The target is a BolA-like protein from green plants, or possibly one domain of it. Its binding site spans a helix, a neighbouring strand and adjoining loop residues.

Target sequence: MGVSKEQVIATLTSKLNPVHLEVIDTSGGCGASFVVEIVSEQFEAKRLLERHRIVNAALEEEMKEIHALSIKKVQTPQQWKPESQHSETTPTTEA

Starting binder, a 78-residue minibinder: PSKRDVARMLVRVAEKYLSGEIKRISRAAALRYWRLQRKYDPEYRSESEEKLAMEQFRKNPTGLMSFFREYGEQVLAQ

Predicted complex (target, then binder):
């Protein structure tokens, strides 16, 4: 028993307006276990524990059917650094 | 132990649990980890925060462990 990945994505997108969202089903497709990485402006000025609680609260209905929810990242866009445009060949790699 | 020592331990324990290397975390262990973090961060000293954290652990142990990992990583990045 579980929840589809698409439902988790839809709920988090609707409630938290993320600029980056990654949801992975870690239960072999059963929808019982997920890993979430989410970047949203709504986390601004929030302490880390509160950010985790916001995600859990957003998924309150889904959590009734989900066995485990792992939150990999909860960041603001300012904290999140996309890897685009990292084309320097060999910058100084020491320290 | 220093705040960074606690952070390193929290990351290690959380990663082992989240990867499946450790299958269970007892309530007593989770409380111990919470109290270690609380010792170095006064904003988590509230008894109501501890109660909420342990209730979160009871409903979703993975959620509390993922918080410990991210908290520890932020401390180590400073």
């Amino acid at each position: 028993m579980g929840v589809s990945k698409e439902q988790v994505i839809a709920t988090l997108t609707s409630k938290l307006n993320p600029v980056h969202l990654e949801v992975i089903d870690t239960s072999g497709g059963c929808g019982a276990s997920f890993v979430v990485e989410i970047v949203s402006e709504q986390f601004e000025a929030k302490r880390l524990l509160e950010r985790h609680r916001i995600v859990n609260a957003a998924l309150e209905e889904e959590m009734k059917e989900i066995h485990a929810l792992s939150i990999k990242k909860v960041q603001t866009p300012q904290q999140w650094k996309p890897e685009s445009q990292h084309s320097e060949t060999t910058p100084t790699t020491e320290a | 132990p220093s705040k960074r020592d606690v952070a390193r331990m929290l990351v290690r324990v959380a990663e082992k649990y989240l990867s499946g290397e450790i299958k269970r975390i007892s309530r007593a262990a989770a409380l111990r980890y919470w109290r270690l973090q609380r010792k170095y961060d006064p904003e988590y000293r509230s008894e109501s925060e501890e109660k909420l954290a342990m209730e979160q652990f009871r409903k979703n142990p993975t959620g509390l462990m993922s918080f410990f990992r991210e908290y520890g990583e932020q401390v180590l990045a400073q």

The target's helix presents L48, L49, H52, R53 and N56, with R47 just before it, while L69 to V74 offer backbone groups for hydrogen bonding. The starting binder meets this surface mainly through helices 3 and 4 and the loop between them. All structures and binding effects described here are computed rather than measured.

## Mutant 1: S66L/Q74F

The interaction made by the S66L/Q74F mutant is predicted to lose strength against the starting design. Binder S66, in helix 4, originally rests against target S70 and I71 and hydrogen-bonds to the I71 backbone, while binder Q74 only grazes target L48. The mutant cannot be placed reliably on the target. Leucine lacks serine's hydroxyl, which may explain the loss, but neither swap is tested alone. Both are dropped.

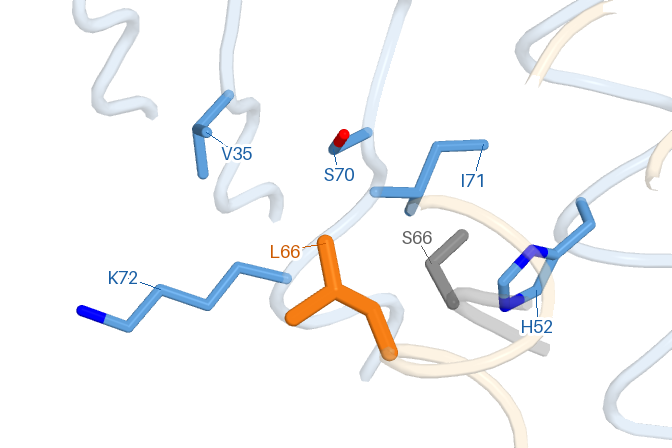
Binder swap S66L near target S70, I71 and K72, with the old side chain gray, the new one orange and target residues blue. Dashes in these pictures mark polar contacts in a single prediction; some don't hold up in repeat predictions, and the text doesn't count them.

## Mutant 2: E43W

Relative to the starting design, E43W makes an equivalent binder in the prediction. Glutamate and tryptophan at this loop position both lie against target R47, so the large ring appears to add little. The starting design stays.

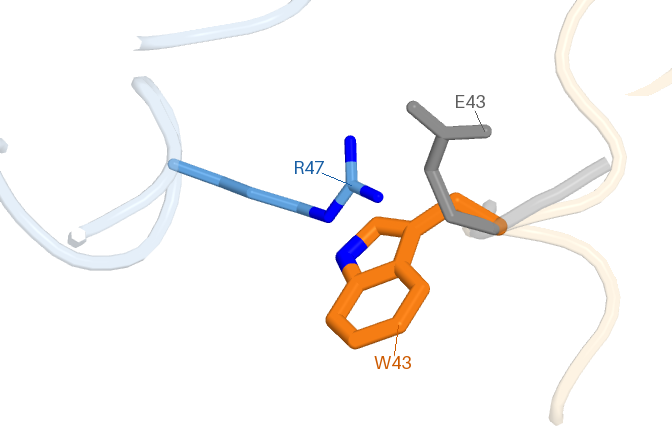
Binder swap E43W beside target R47.

## Mutant 3: T62A

For T62A, predicted binding is sharply up. Binder T62, in helix 4, presses against target A68, L69 and S70, whereas alanine only brushes them. Binder N60 loses its hydrogen bond to target N56 but settles against target L69, and binder Q74 now packs against target L48. A reasonable inference is that branched threonine crowds the strand and a smaller residue lets the helix seat better. This becomes the best design so far.

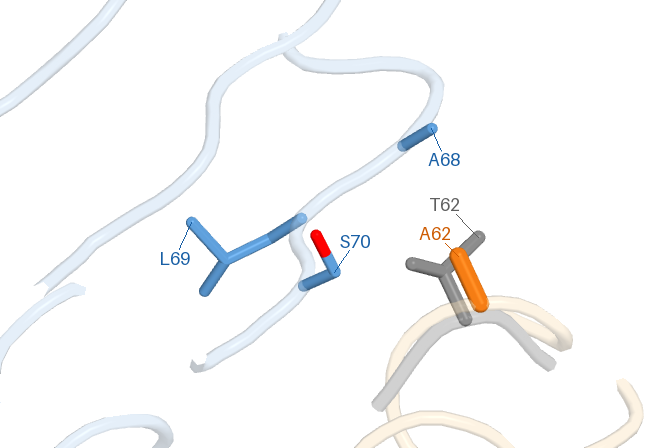
Binder swap T62A with target A68, L69 and S70.

## Mutant 4: E43Q/A62D

The modelled interaction of E43Q/A62D loses much strength against the best design so far. No dependable bound structure emerges. Glutamine cannot keep the salt bridge that binder E43 now makes with target R47, and aspartate brings bulk and charge to the spot facing target A68, L69 and S70. Either could be costly, and neither is kept.

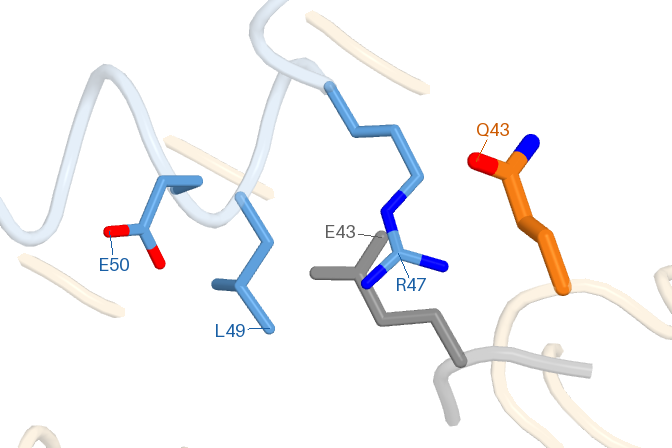
Binder swap E43Q near target R47, L49 and E50.

## Mutant 5: Y44S/Q56L

Relative to the best design so far, Y44S/Q56L is predicted to make a far better binder. In helix 3, binder Q56 hardly reaches target N56, but leucine packs against both R53 and N56. In the binder loop, serine gives up the contact of Y44 with target L49.

The surroundings also adjust. Binder E49 moves its salt bridge from target R53 to R47, binder A53 meets target L49, and binder N60 trades packing against target L69 for its earlier hydrogen bond to N56. Leucine plausibly helps by covering the hydrocarbon part of the arginine side chain, although removing the tyrosine may also contribute. Both swaps are carried forward.

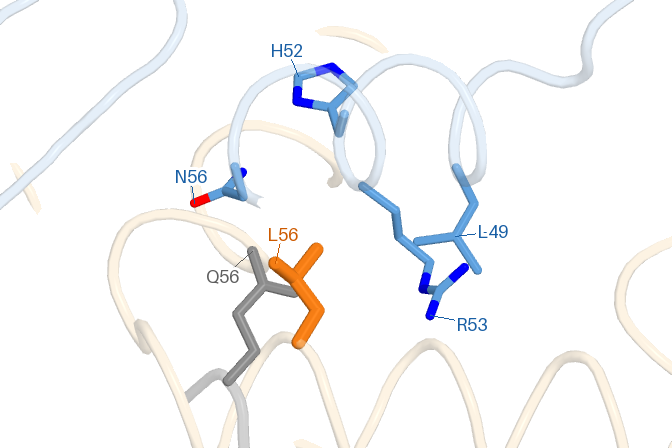
Binder swap Q56L with target L49, H52, R53 and N56.

## Mutant 6: L18K/E70Q

With L18K/E70Q, computed binding is down. Binder E70, in helix 4, lies against target L48 and K73 and hydrogen-bonds to H52 and the V74 backbone. Glutamine keeps the H52 bond, loses the packing and bonds to the target's I71 backbone instead of V74. In helix 1, lysine loses the light contact of binder L18 with target S70. The two effects cannot be separated, and the pair is dropped.

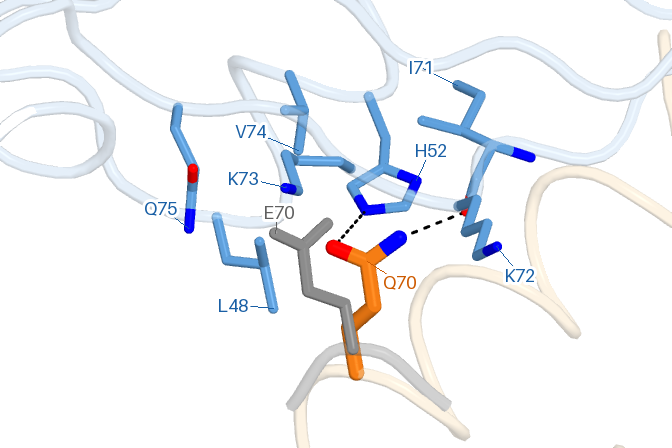
Binder swap E70Q among target L48, H52, I71, K73 and V74.

## Mutant 7: E70A

The E70A interaction is expected to keep about the strength of the best design so far. Alanine retains contact with target L48 but cannot make glutamate's hydrogen bonds, while binder S44 gains one to target R47. Either the glutamate's bonds bring little net benefit, as is common for polar groups that must shed water to pair, or the new bond compensates. E70 is retained.

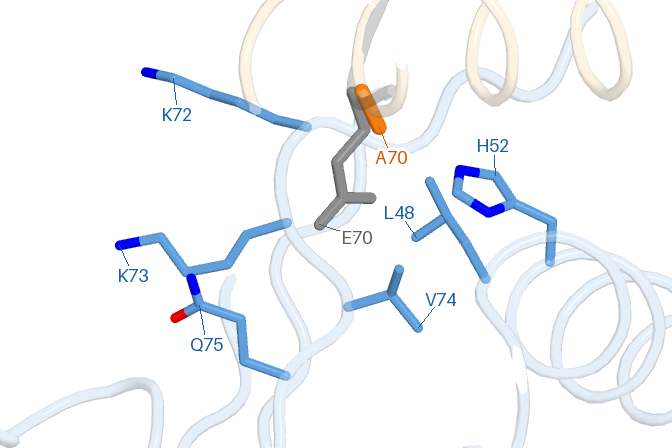
Binder swap E70A near target L48, H52, K73 and V74.

## Mutant 8: L18Y/E70V

Compared with the best design so far, L18Y/E70V yields a much poorer predicted binder. Tyrosine makes fuller contact with target S70, and valine sits against target L48 and H52 without glutamate's hydrogen bonds. Since alanine also lacks those bonds and is tolerated, their loss is an unlikely full explanation. Valine's low helix propensity or tyrosine's bulk may matter. Neither swap is kept.

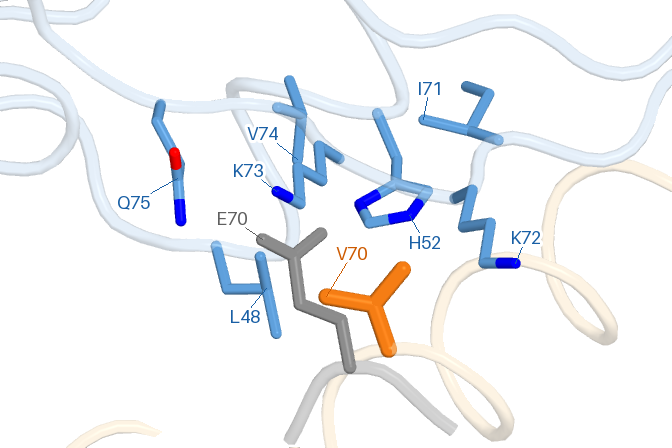
Binder swap E70V with target L48, H52, K73 and V74.

## Mutant 9: L64T

For L64T, predicted binding is steeply down. Binder L64, in helix 4, only skims target L49, and threonine makes no lasting contact. Although binder G63 gains a backbone hydrogen bond with target L69, binder E49 loses its salt bridge to target R47 and binder A53 leaves target L49. These indirect changes suggest that the leucine helps position helix 3, and it stays.

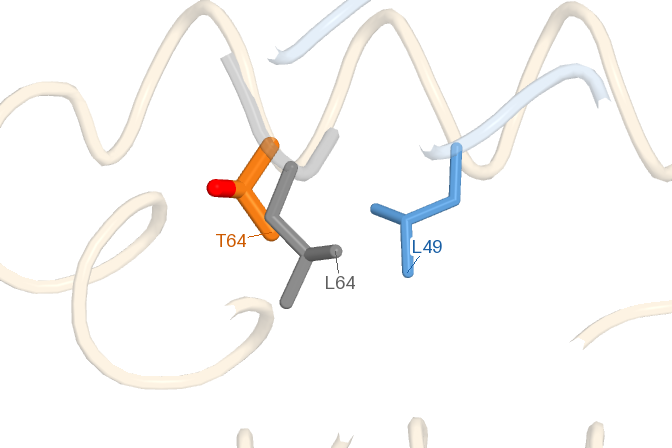
Binder swap L64T beside target L49.

## Mutant 10: E43L/L56F/N60K

The computed interaction of E43L/L56F/N60K is far weaker than that of the best design so far. Binder L43 adds a backbone hydrogen bond to target R47, and binder F56 spreads across target L49, H52, R53 and N56. Binder K60 still touches target M63 but loses asparagine's hydrogen bonds to target N56 and the L69 backbone. That loss, or crowding by the ring, may outweigh the added contacts. The swaps are discarded.

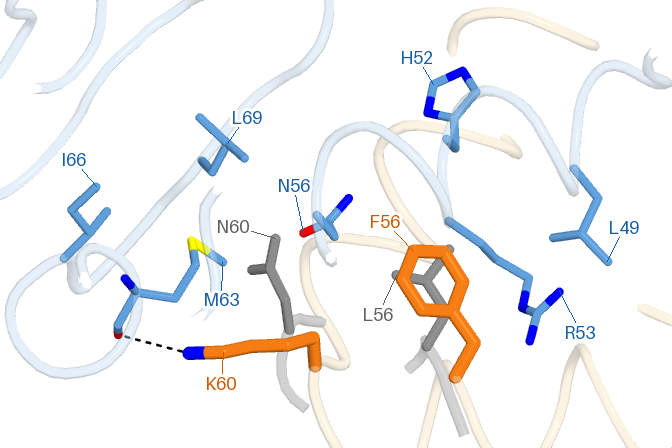
Binder swaps L56F/N60K with target L49, H52, R53, N56, M63 and L69.

## Mutant 11: P1M/L52D/R69Y

Relative to the best design so far, P1M/L52D/R69Y makes a poorer binder in the model. Binder L52, in helix 3, leans on target R53. Aspartate keeps that contact and adds a salt bridge, but sits near the like charge of target E50. Tyrosine loses the faint contacts of binder R69 with target S70, I71 and K72, while binder position 1 stays off the interface. No single cause stands out, and nothing is carried forward.

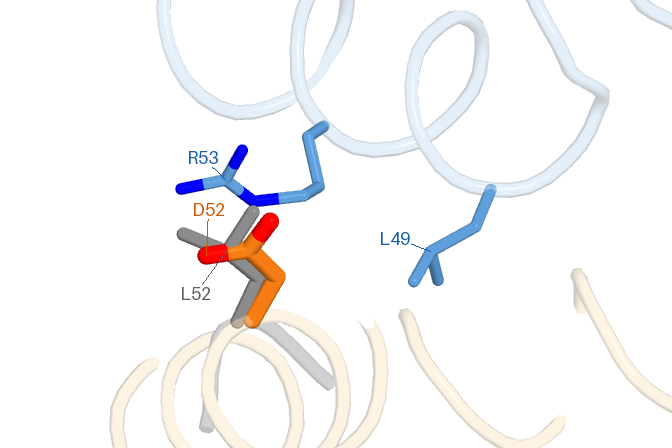
Binder swap L52D near target L49 and R53.

## Mutant 12: L56S

With L56S, expected binding is far down. Serine loses leucine's packing against target R53 and N56, and binder A53 no longer rests on target L49. This lone swap supports the inference that binder position 56 needs enough nonpolar bulk to reach the target helix. L56 stays.

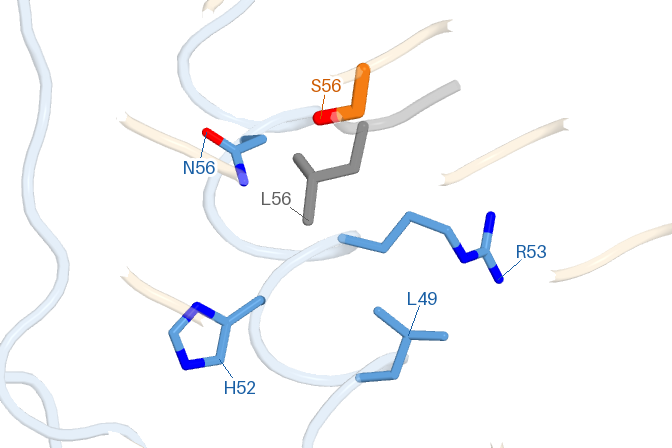
Binder swap L56S facing target L49, H52, R53 and N56.

## Mutant 13: G63P

The G63P interaction is predicted to lose a great deal of strength against the best design so far. Binder G63, in helix 4, lightly touches target H52, N56 and L69. Proline presses on target N56, and binder N60 loses its hold on target N56, M63 and L69, though binder R69 gains a hydrogen bond to target S70. The rigid ring, which also removes a backbone NH, probably displaces the adjacent loop. Glycine stays.

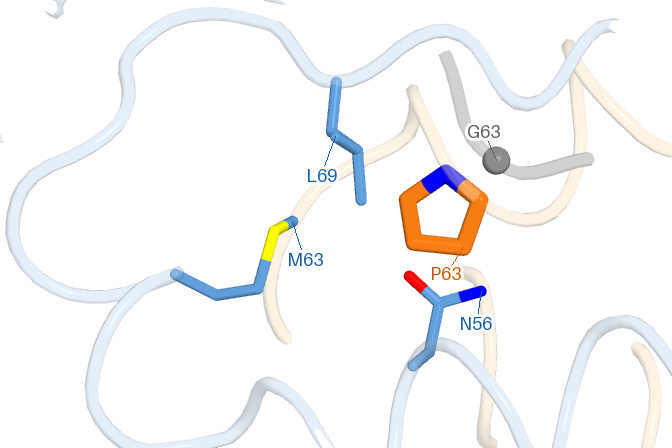
Binder swap G63P with target N56, M63 and L69.

## Mutant 14: Q37I/L52D/F67Y

Against the best design so far, Q37I/L52D/F67Y makes a better predicted binder. Binder D52 again forms a salt bridge with target R53, close to target E50. In helix 4, tyrosine covers target L48, L49 and H52 just as phenylalanine does, and position 37 in helix 2 has no stable target contact before or after. The salt bridge is a plausible contributor, but it also appears in mutant 11, which fares worse, so the credit remains unassigned. All three swaps are carried forward.

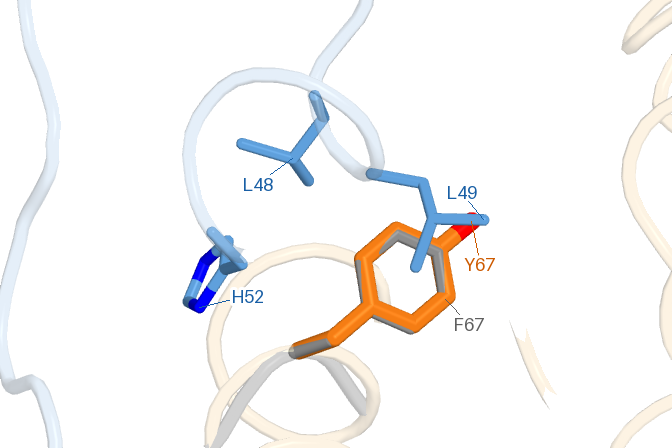
Binder swap F67Y against target L48, L49 and H52.

## Mutant 15: E49M/D52S/L56V

For E49M/D52S/L56V, modelled binding is sharply down. Binder M49 keeps contact with target L49 but loses the salt bridge to R47, binder S52 loses the bridge to target R53, and binder V56 reaches R53 but not N56. Binder E43 picks up a bridge to target R47, while binder E70 lets go of target K73 and V74. The combined losses along helix 3 probably explain the result, and the mutant is set aside.

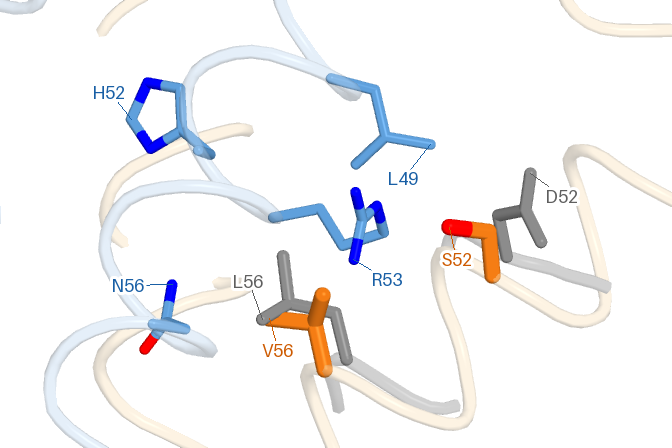
Binder swaps D52S/L56V with target L49, H52, R53 and N56.

## Mutant 16: L56K/A62L

The predicted interaction of L56K/A62L falls far below that of the best design so far. Its bound arrangement is uncertain, so only the old contacts offer clues. Lysine would put a positive charge beside target R53, and leucine would add bulk where binder A62 just meets target L69. Neither swap is kept.

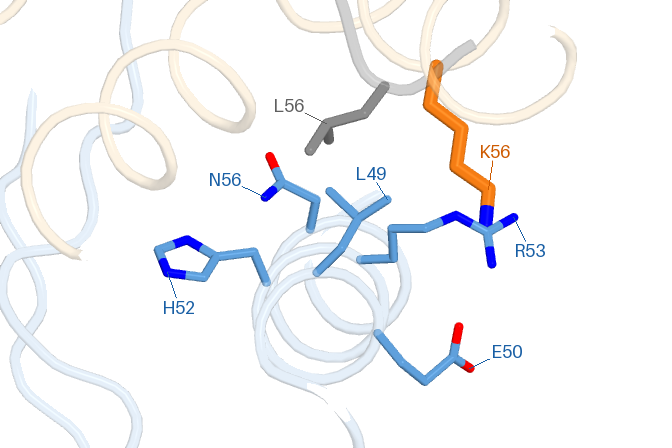
Binder swap L56K, laid onto the earlier design's pose, near target H52, R53 and N56.

## Mutant 17: E70W

Relative to the best design so far, E70W is computed to make a far poorer binder. Glutamate fits among target L48, H52, K73 and V74, whereas the tryptophan mutant has no reliable placement. Given the earlier tolerance of alanine, excess size is a likelier cause than lost hydrogen bonds. E70 stays.

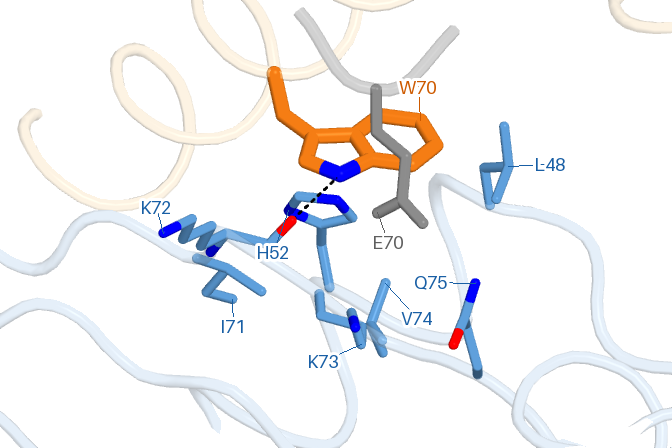
Binder swap E70W among target L48, H52, K73 and V74.

## Mutant 18: S44T/L56F/E73D

With S44T/L56F/E73D, predicted binding is far down. Binder F56 touches target L49, H52 and N56 but loses leucine's contact with R53, and binder E49 and A53 both come off target L49. Binder T44 only grazes target R47, and binder position 73 remains off the interface. The ring may disturb the seating of helix 3, consistent with mutant 10, but it is never tested alone. The swaps are dropped.

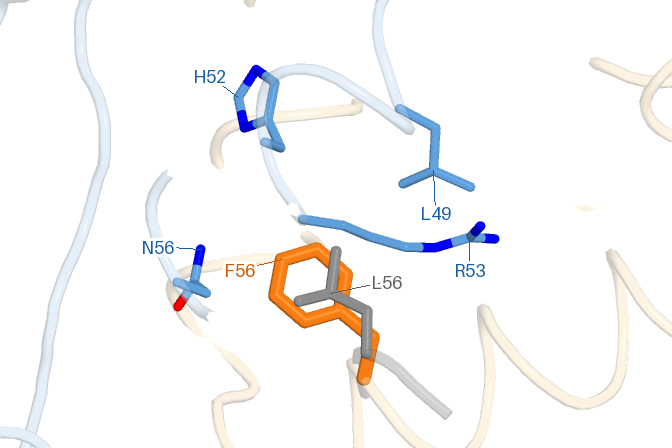
Binder swap L56F with target L49, H52, R53 and N56.

## The resulting design

The best design overall is mutant 14, which differs from the start by Q37I/Y44S/L52D/Q56L/T62A/F67Y. It is predicted to bind far better than the start, and its interface is modelled with confidence.

Final sequence: PSKRDVARMLVRVAEKYLSGEIKRISRAAALRYWRLIRKYDPESRSESEEKDAMELFRKNPAGLMSYFREYGEQVLAQ

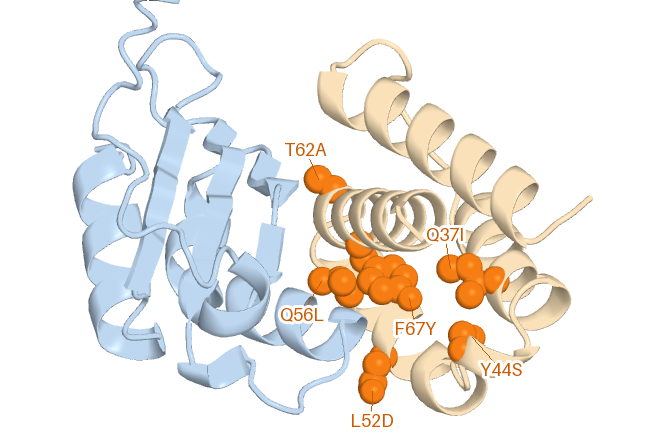
The whole final complex, with the target pale blue, the binder pale orange and side chains that differ from the start as orange spheres.

Along the target helix, the predictions favor nonpolar packing bordered by acidic residues. Binder W34, A53 and an aromatic residue at 67 gather around target L49, with the ring at 67 also covering L48 and H52. Binder E49 and D52 pair with target R47 and R53, although neither salt bridge is tested alone. Leucine is the preferred residue at binder position 56, against target R53 and N56. Serine is much worse there, and valine, phenylalanine and lysine appear only in combinations that fare poorly.

Along the target strand, the predictions favor small side chains and hydrogen bonds to the backbone: alanine at binder position 62, glycine at 63, N60 bonding to target L69 and S66 bonding to target I71. Binder position 70 accepts glutamate or alanine, and L64 is worth keeping despite its slight contact. The changes to avoid in the binder are extra bulk at 62, proline at 63, threonine at 64 and tryptophan at 70.